# Nanobody substitutions against an iron chaperone from Terrimonas ferruginea

Target iron chaperone: MAFTSIDAYIASCAAEHKEGLEQMRQIIRKAAPGAEEVISYAMPTFRLNDRNLIHFAANKNHIGLYPGPGVIEEFAAETTAYNGSKGSIHFPYDKALPKTLITRMVKAGIRRNEERAAKRAKK

Starting nanobody (VHH), numbered sequentially along the chain: EVQLVESGGGLVQAGGSLRLSCAASGFTFSMNTMYWYRQAPGKEREWVAAIRLDDYTLYADSVKGRFTISRDNSKNTVYLQMNSLKPEDTAVYYCNVEVGDEDDIRYDYWGQGTQVTVSS

Co-folded model of the target and the binder:
Amino acid sequence: MAFTSIDAYIASCAAEHKEGLEQMRQIIRKAAPGAEEVISYAMPTFRLNDRNLIHFAANKNHIGLYPGPGVIEEFAAETTAYNGSKGSIHFPYDKALPKTLITRMVKAGIRRNEERAAKRAKK
Amino acid sequence: EVQLVESGGGLVQAGGSLRLSCAASGFTFSMNTMYWYRQAPGKEREWVAAIRLDDYTLYADSVKGRFTISRDNSKNTVYLQMNSLKPEDTAVYYCNVEVGDEDDIRYDYWGQGTQVTVSS
């Protein structure tokens, strides 16, 4: 595995990007206190109920947040101010992270994660 | 049904170049991170390079500036261009993919590997 932890991932990033990456990590950690930190798809990842919950990663000019297609769709109207690519929402390094919006997306992801876990247990 | 088949290994003199290929099938190639690993005799398997679905590339420090990972989604193939080869690059090189199912549970798949031998 390229990185063994989110700590190692952030340590490998450019110095000027580390603060924003750590802030993103802390927002997600606070919103999902039961989630496990791992590396998946070569990205910092939070996992809940043995499933990937949300990813984030450094890019050249932004932090990418990958909350899952259902969450992207649910928050489409509220994220129009941000650029995005397939499955991601882009947060520029030189702008403050929208803590409340990110928290709401993480909590929506938790709800969807718990629904999928409940369906698996029933079948 | 996931299959990864590496090719392009061989014997090369130090300072030379090789290009490895990995043909992939059984999953949505363009939506997954593809990895190269290597394992030298008597050593643990180590990560070499990765290319994310957004084509962002990552490299181990030992190969930065010498190796280039790339992919061709139309051919479901990932490549490793290896330049300025050193004897310490001698290893079996493995292609690897992490695939998630519809419930976001992930599985790792590995190819059989291709031998690269760099003579001094």
């Amino acid at each position: 595995m390229a990185f063994t932890s989110i700590d190692a991932y952030i340590a490998s990033c450019a110095a000027e990007h580390k603060e924003g990456l750590e802030q993103m990590r802390q927002i997600i950690r606070k919103a999902a206190p039961g989630a496990e930190e791992v590396i998946s798809y070569a990205m910092p990842t939070f996992r809940l109920n043995d499933r990937n919950l949300i990813h984030f990663a450094a890019n050249k000019n932004h932090i990418g947040l990958y909350p899952g297609p259902g969450v992207i769709e649910e928050f489409a109207a509220e994220t129009t101010a941000y650029n995005g690519s397939k499955g991601s929402i882009h947060f520029p390094y030189d702008k403050a992270l929208p803590k409340t919006l990110i928290t709401r997306m993480v909590k929506a992801g938790i709800r969807r994660n718990e629904e999928r876990a409940a369906k698996r247990a029933k079948k | 049904e996931v299959q990864l088949v590496e090719s392009g290994g061989g014997l090369v003199q130090a300072g030379g170049s090789l290009r490895l290929s990995c043909a992939a099938s059984g999953f949505t190639f363009s939506m997954n991170t593809m990895y190269w690993y290597r394992q030298a005799p008597g050593k643990e398997r180590e990560w070499v390079a990765a290319i994310r679905l957004d084509d962002y590339t990552l490299y181990a420090d030992s190969v930065k500036g010498r190796f280039t990972i790339s992919r061709d989604n139309s051919k479901n193939t990932v490549y490793l261009q290896m330049n300025s080869l050193k004897p310490e690059d001698t290893a079996v090189y493995y292609c690897n993919v992490e695939v998630g199912d519809e419930d976001d549970i992930r599985y790792d798949y590995w190819g059989q590997g291709t031998q690269v031998t760099v003579s001094s």

Every structure and binding outcome described here was computed rather than measured.

1. The predicted binding outcome for Asp101Gly in CDR3, compared with the starting design, was a large loss. Asp101 had only grazed target Arg120, yet the mutant could not be placed confidently on the target. So slight a contact does not explain the result, although glycine may have made the loop too flexible. The starting design remained the current lead.

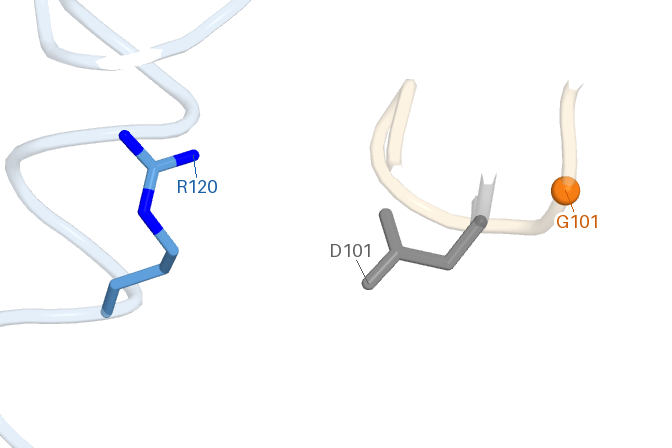
Asp101Gly beside target Arg120, with the old side chain in gray, the new one in orange and target residues in blue. Each close-up shows one of several predicted models, with close polar atoms joined by dashes; a bond that most other predictions lack is treated as absent in the text.

2. With Glu98Val in CDR3, predicted binding went down sharply. Glu98 had hydrogen-bonded to target Ser40 and the backbone of target Tyr41 while resting against both residues. Valine is shorter and its side chain cannot form these bonds, which probably explains why no reliable binding mode emerged. Glu98 was retained.

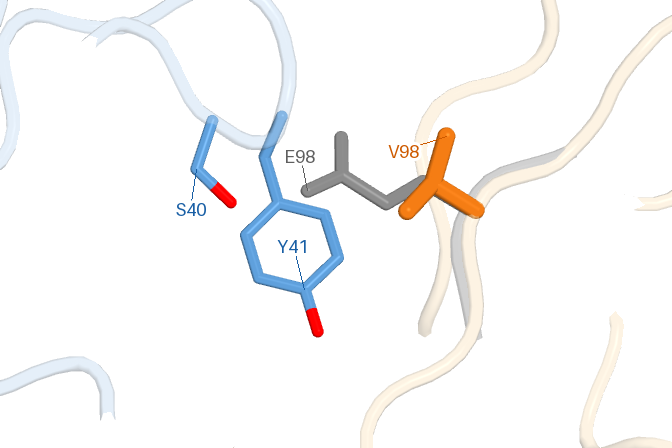
Glu98Val overlaid on the earlier design's pose, with target Ser40 and Tyr41.

3. Asp103Tyr in CDR3 gave a binder predicted to be on par with the current lead. Tyrosine kept the backbone hydrogen bond to target Arg51 but gave up a salt bridge with target Arg120. Instead it lay against target Lys119, Arg120 and Lys123 and hydrogen-bonded to the last. Elsewhere, binder Tyr35 gained contacts with target Tyr41, while binder Arg52 lost its bond to the backbone of target Ala58. The gains and losses apparently cancelled, and the substitution was not adopted.

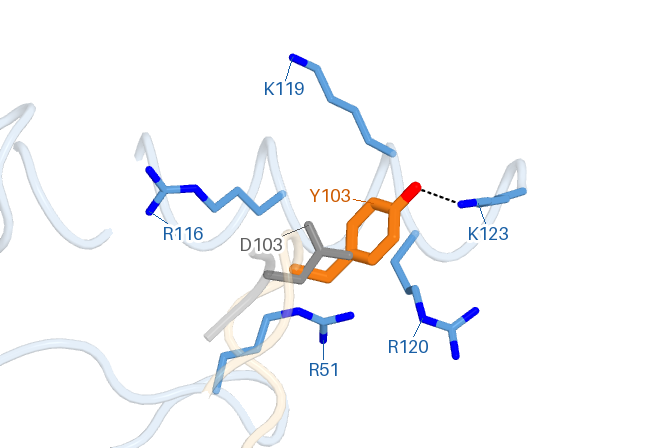
Asp103Tyr among target Arg51, Arg116, Lys119, Arg120 and Lys123.

4. When Glu102Trp was introduced in CDR3, the current lead was predicted to be the far better binder and was kept. Glu102 had made only marginal contact with target Arg116, and the mutant had no dependable placement. The old contact explains little, but a bulky aromatic ring may have been hard to accommodate in this acidic loop.

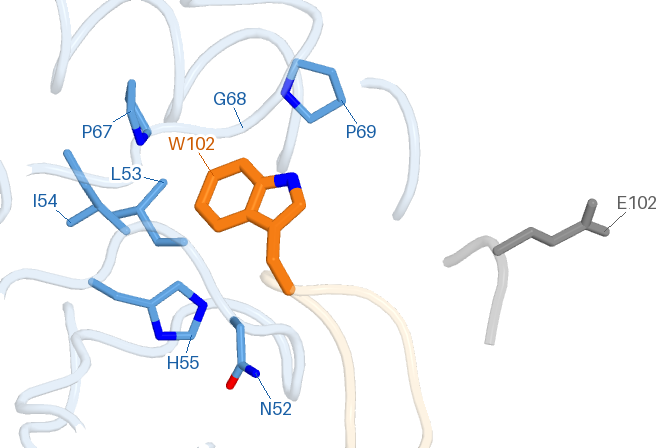
Glu102Trp overlaid on the earlier design's pose, near target Asn52 to His55 and Pro67 to Pro69.

5. Under Arg52Phe in CDR2 and Glu98Ile in CDR3, predicted affinity moved steeply downward. Binder Arg52 had hydrogen-bonded to target Asn59 and the backbone of target Ala58, and Glu98 to target Ser40 and Tyr41. Neither hydrophobic replacement could supply such bonds, and no convincing complex formed in the model. Their separate effects could not be distinguished, and both were dropped.

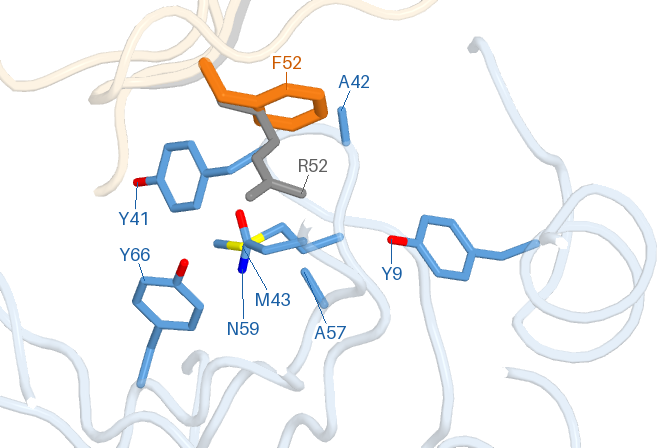
Arg52Phe overlaid on the earlier design's pose, with target residues including Met43, Ala57, Asn59 and Tyr66.

6. The predicted outcome for Asn32Thr in CDR1 with Gly100Arg in CDR3, relative to the current lead, was a gain. Position 32 only brushed target Tyr41 before and after. Gly100 had made a backbone hydrogen bond to that tyrosine, whereas Arg100 packed against it and hydrogen-bonded to target Ser40, despite lying near the like charge of target Arg47. Binder Asp104 also gained a salt bridge with Arg47 and a bond to the backbone of target Asn52, perhaps offsetting the repulsion. Neither substitution was tested alone, so the credit belonged to the pair. This mutant became the current lead.

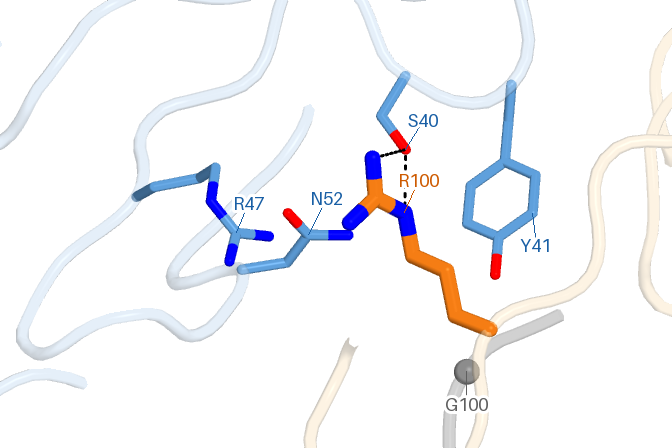
Gly100Arg with target Ser40, Tyr41, Arg47 and Asn52.

7. With Arg106Leu in CDR3, computed binding went down greatly. Arg106 had lightly touched target Met1 and Ile39, while leucine settled against target Tyr41. Binder Met31 gained contact with target Lys86, but binder Glu98 lost its hold on target Ser40, and binder Asp103 lost a salt bridge it had been making with target Arg51. Leucine may therefore have disturbed the loop's polar contacts. It was not carried forward.

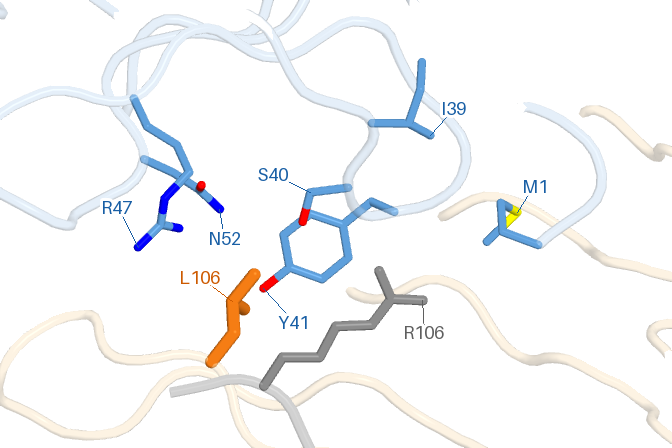
Arg106Leu with target residues including Met1, Ile39, Ser40 and Tyr41.

8. Leu58Ile in CDR2 left the binder about level with the current lead in predicted affinity. Both side chains rested against target Phe3, suggesting that this hydrophobic contact accepted either shape. Leu58 stayed.

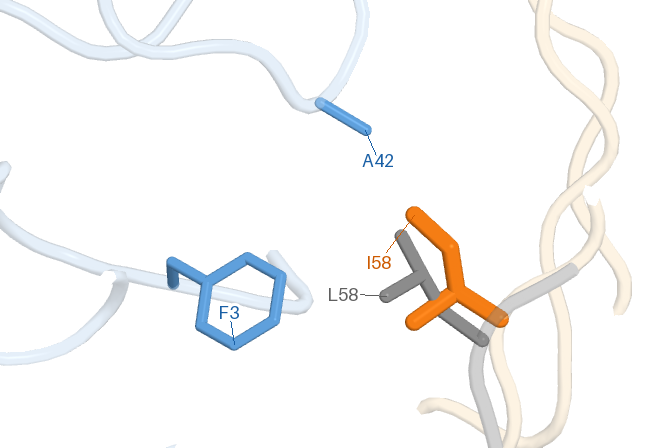
Leu58Ile beside target Phe3 and Ala42.

9. With Asp104Glu and Arg106Gly made together in CDR3, the current lead was expected to bind much better than the mutant and was retained. Glu104 still lay against target Arg51, but paired with target Arg116 in place of the bonds to target Arg47 and Asn52. Gly106 had no persistent target contact. Binder Glu98 also lost its packing against target Ser40, and binder Asp103 its salt bridge with Arg51. The longer acid, the missing arginine or both may have rearranged the loop.

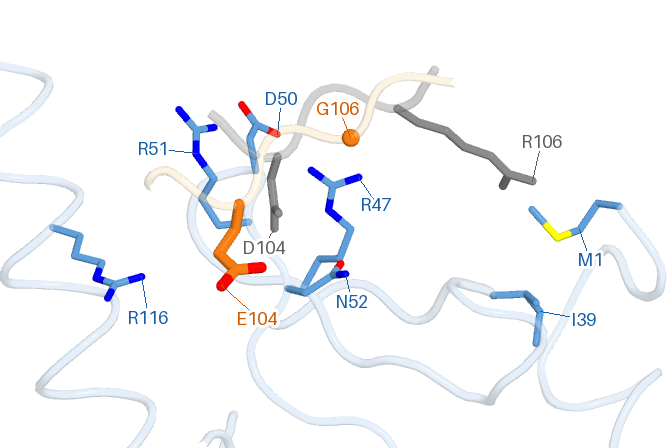
Asp104Glu and Arg106Gly with target residues including Ile39, Arg47, Arg51, Asn52 and Arg116.

10. Under Leu53Pro in CDR2 and Arg100Gly in CDR3, modelled affinity fell heavily. Binder Leu53 had packed against target Lys86 and bonded to it through the backbone, while Arg100 had engaged target Ser40 and Tyr41. The mutant could not be positioned reliably. Proline restricts the backbone and glycine removes the side chain, so either could have contributed. Neither was kept.

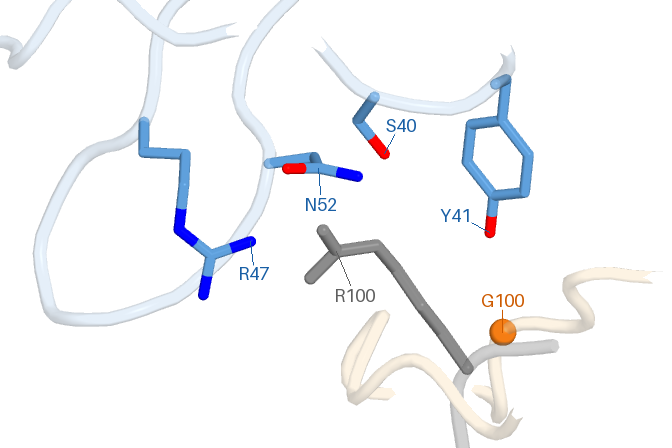
Arg100Gly with target Ser40, Tyr41, Arg47 and Asn52.

11. The computed outcome for Thr33Asp in CDR1, against the current lead, was a large loss. Thr33 had sat against target Tyr41 and hydrogen-bonded to its backbone. Aspartate yielded no trustworthy complex, possibly because a charge was costly to bury beside the aromatic ring. The substitution was discarded.

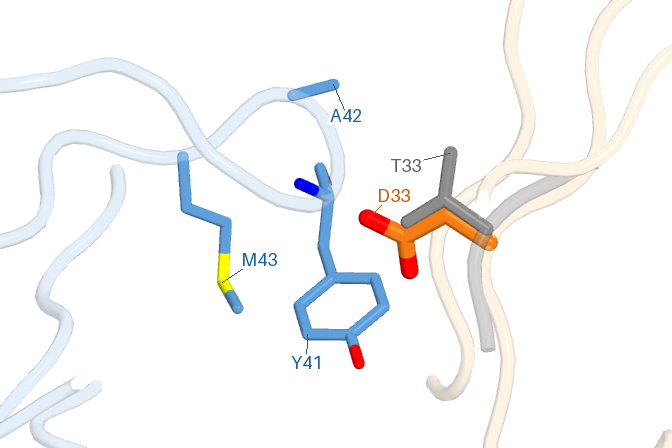
Thr33Asp overlaid on the earlier design's pose, with target Tyr41, Ala42 and Met43.

12. With Thr33Ser, predicted binding went down steeply. Serine preserved both kinds of contact with target Tyr41, so the local contacts did not explain the loss. Farther away, binder Arg52 and Leu53 stopped packing against target Met43 and Lys86, respectively, although binder Arg106 gained packing against target Met1. Threonine's branched shape, absent from both serine and aspartate, may have helped seat the neighbouring CDR2. Thr33 was kept.

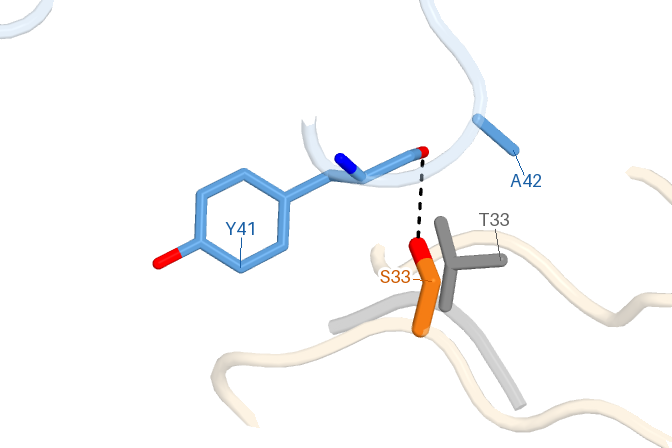
Thr33Ser beside target Tyr41 and Ala42.

13. Tyr56Asn in CDR2 with Glu98Leu in CDR3 gave a binder predicted to be far looser than the current lead. Tyr56 had leaned on target Asn59, and Glu98 had bonded to target Ser40 and Tyr41. With a smaller residue at 56 and a nonpolar one at 98, the binding mode became uncertain. This fitted the earlier losses at position 98, although Tyr56Asn may have contributed. Both were dropped.

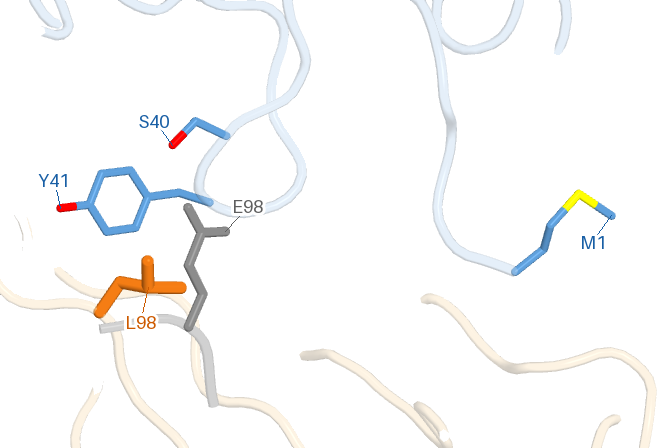
Glu98Leu with target Met1, Ser40 and Tyr41.

14. When Asp103Tyr was made again, now alongside Thr32 and Arg100, the current lead was outperformed in predicted binding. Position 103 gave up its salt bridge and backbone hydrogen bond with target Arg51, and tyrosine packed against Arg120 on a target helix. Binder Glu102 took over backbone bonding to Arg51. An aromatic ring can lie favorably along arginine, and the handover may have made that contact affordable. The same substitution had been neutral in mutant 3, so its value appeared to depend on the surrounding sequence. This mutant became the current lead.

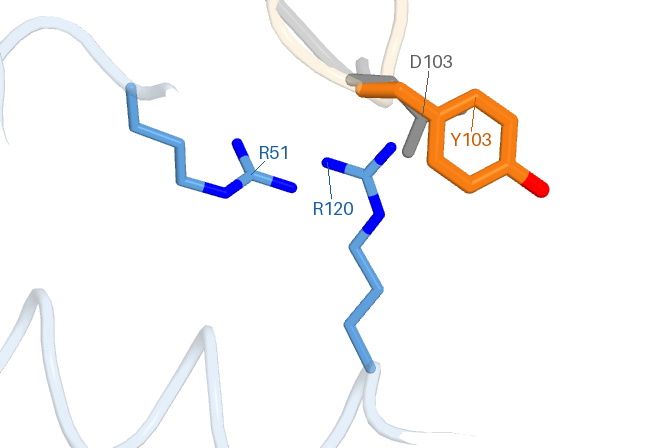
Asp103Tyr with target Arg51 and Arg120.

15. Under Thr33Leu in CDR1 and Glu98Pro in CDR3, expected affinity dropped sharply. Both original residues had hydrogen-bonded to the backbone of target Tyr41, which neither new side chain could do, and proline may also have distorted CDR3. No credible placement was found, and the pair was rejected.

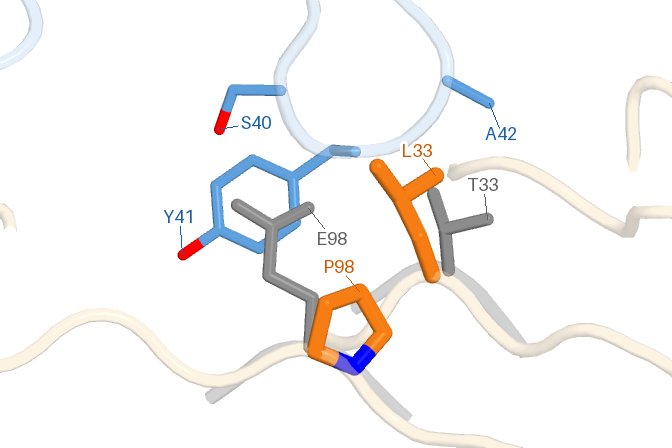
Thr33Leu and Glu98Pro overlaid on the earlier design's pose, with target Ser40, Tyr41 and Ala42.

16. The predicted outcome for Asp104Val in CDR3, compared with the current lead, was a large loss. Asp104 had formed a salt bridge with target Arg47, touched target Arg51 and bonded to the backbone of target Asn52. Valine gave no well-defined complex, plausibly because it left this basic patch without an acidic partner close to binder Arg100. Asp104 stayed.

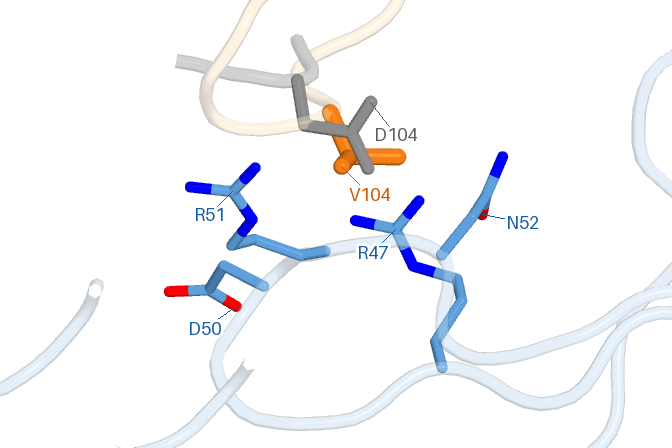
Asp104Val with target Arg47, Asp50, Arg51 and Asn52.

17. With Leu53Pro alone in CDR2, modelled binding went down greatly. Leucine had rested against target Lys86, whereas proline made no lasting target contact. Binder Trp47 gained contact with target Met1, but binder Asp104 lost its salt bridge with target Arg47, suggesting a shift across the interface. Proline was thus damaging in the prediction even with Arg100 present, and it was not adopted.

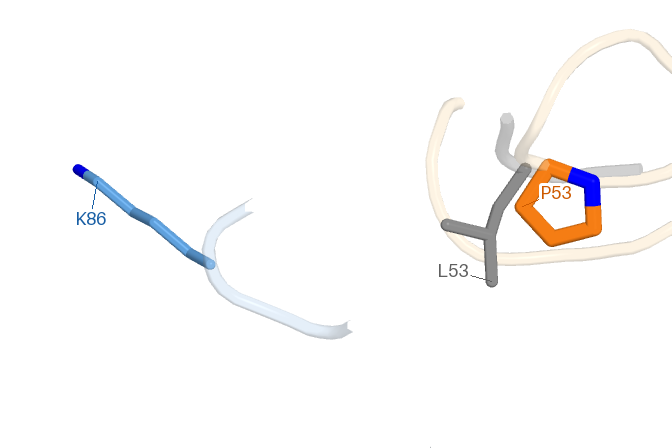
Leu53Pro beside target Lys86.

The best design overall was mutant 14, which carried Asn32Thr, Gly100Arg and Asp103Tyr. It was predicted to bind far better than the starting nanobody, and its interface was modelled with confidence.

Final sequence: EVQLVESGGGLVQAGGSLRLSCAASGFTFSMTTMYWYRQAPGKEREWVAAIRLDDYTLYADSVKGRFTISRDNSKNTVYLQMNSLKPEDTAVYYCNVEVRDEYDIRYDYWGQGTQVTVSS

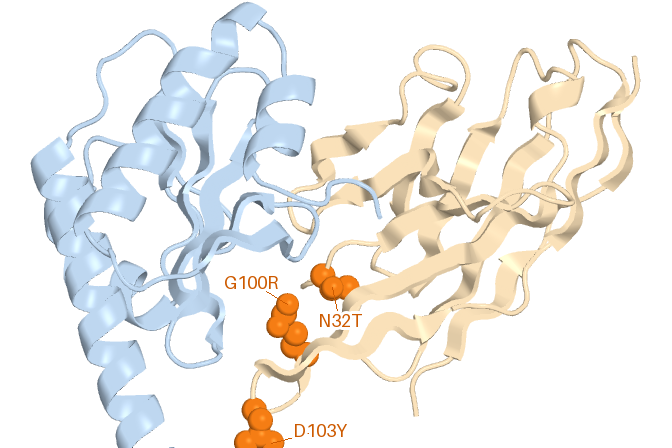
The whole final complex, with the target in pale blue, the binder in pale orange and the side chains that differ from the start as orange spheres.

The predictions favored a binder that surrounded target Ser40, Tyr41 and Ala42 with hydrogen bonds and close packing, supplied by Thr33, Tyr35, Glu98 and Arg100, the last introduced together with Thr32. At the target's basic patch, they favored a short acid at binder position 104 for Arg47 and, once Thr32 and Arg100 were present, tyrosine at 103 for Arg120. In CDR2, polar Arg52 and Asp54 bonded around target Asn59 with Tyr56 packed alongside, Leu53 met target Lys86, and either leucine or isoleucine at 58 covered target Phe3. Framework aromatics Tyr37 and Trp47 contacted the target's N-terminus but were never varied.

The predictions disfavored nonpolar residues at binder position 98, serine or aspartate at 33, valine at 104 and proline at 53. They also argued against treating lightly contacting CDR3 residues as free to change, since Asp101Gly, Glu102Trp and Arg106Leu each caused a large predicted loss.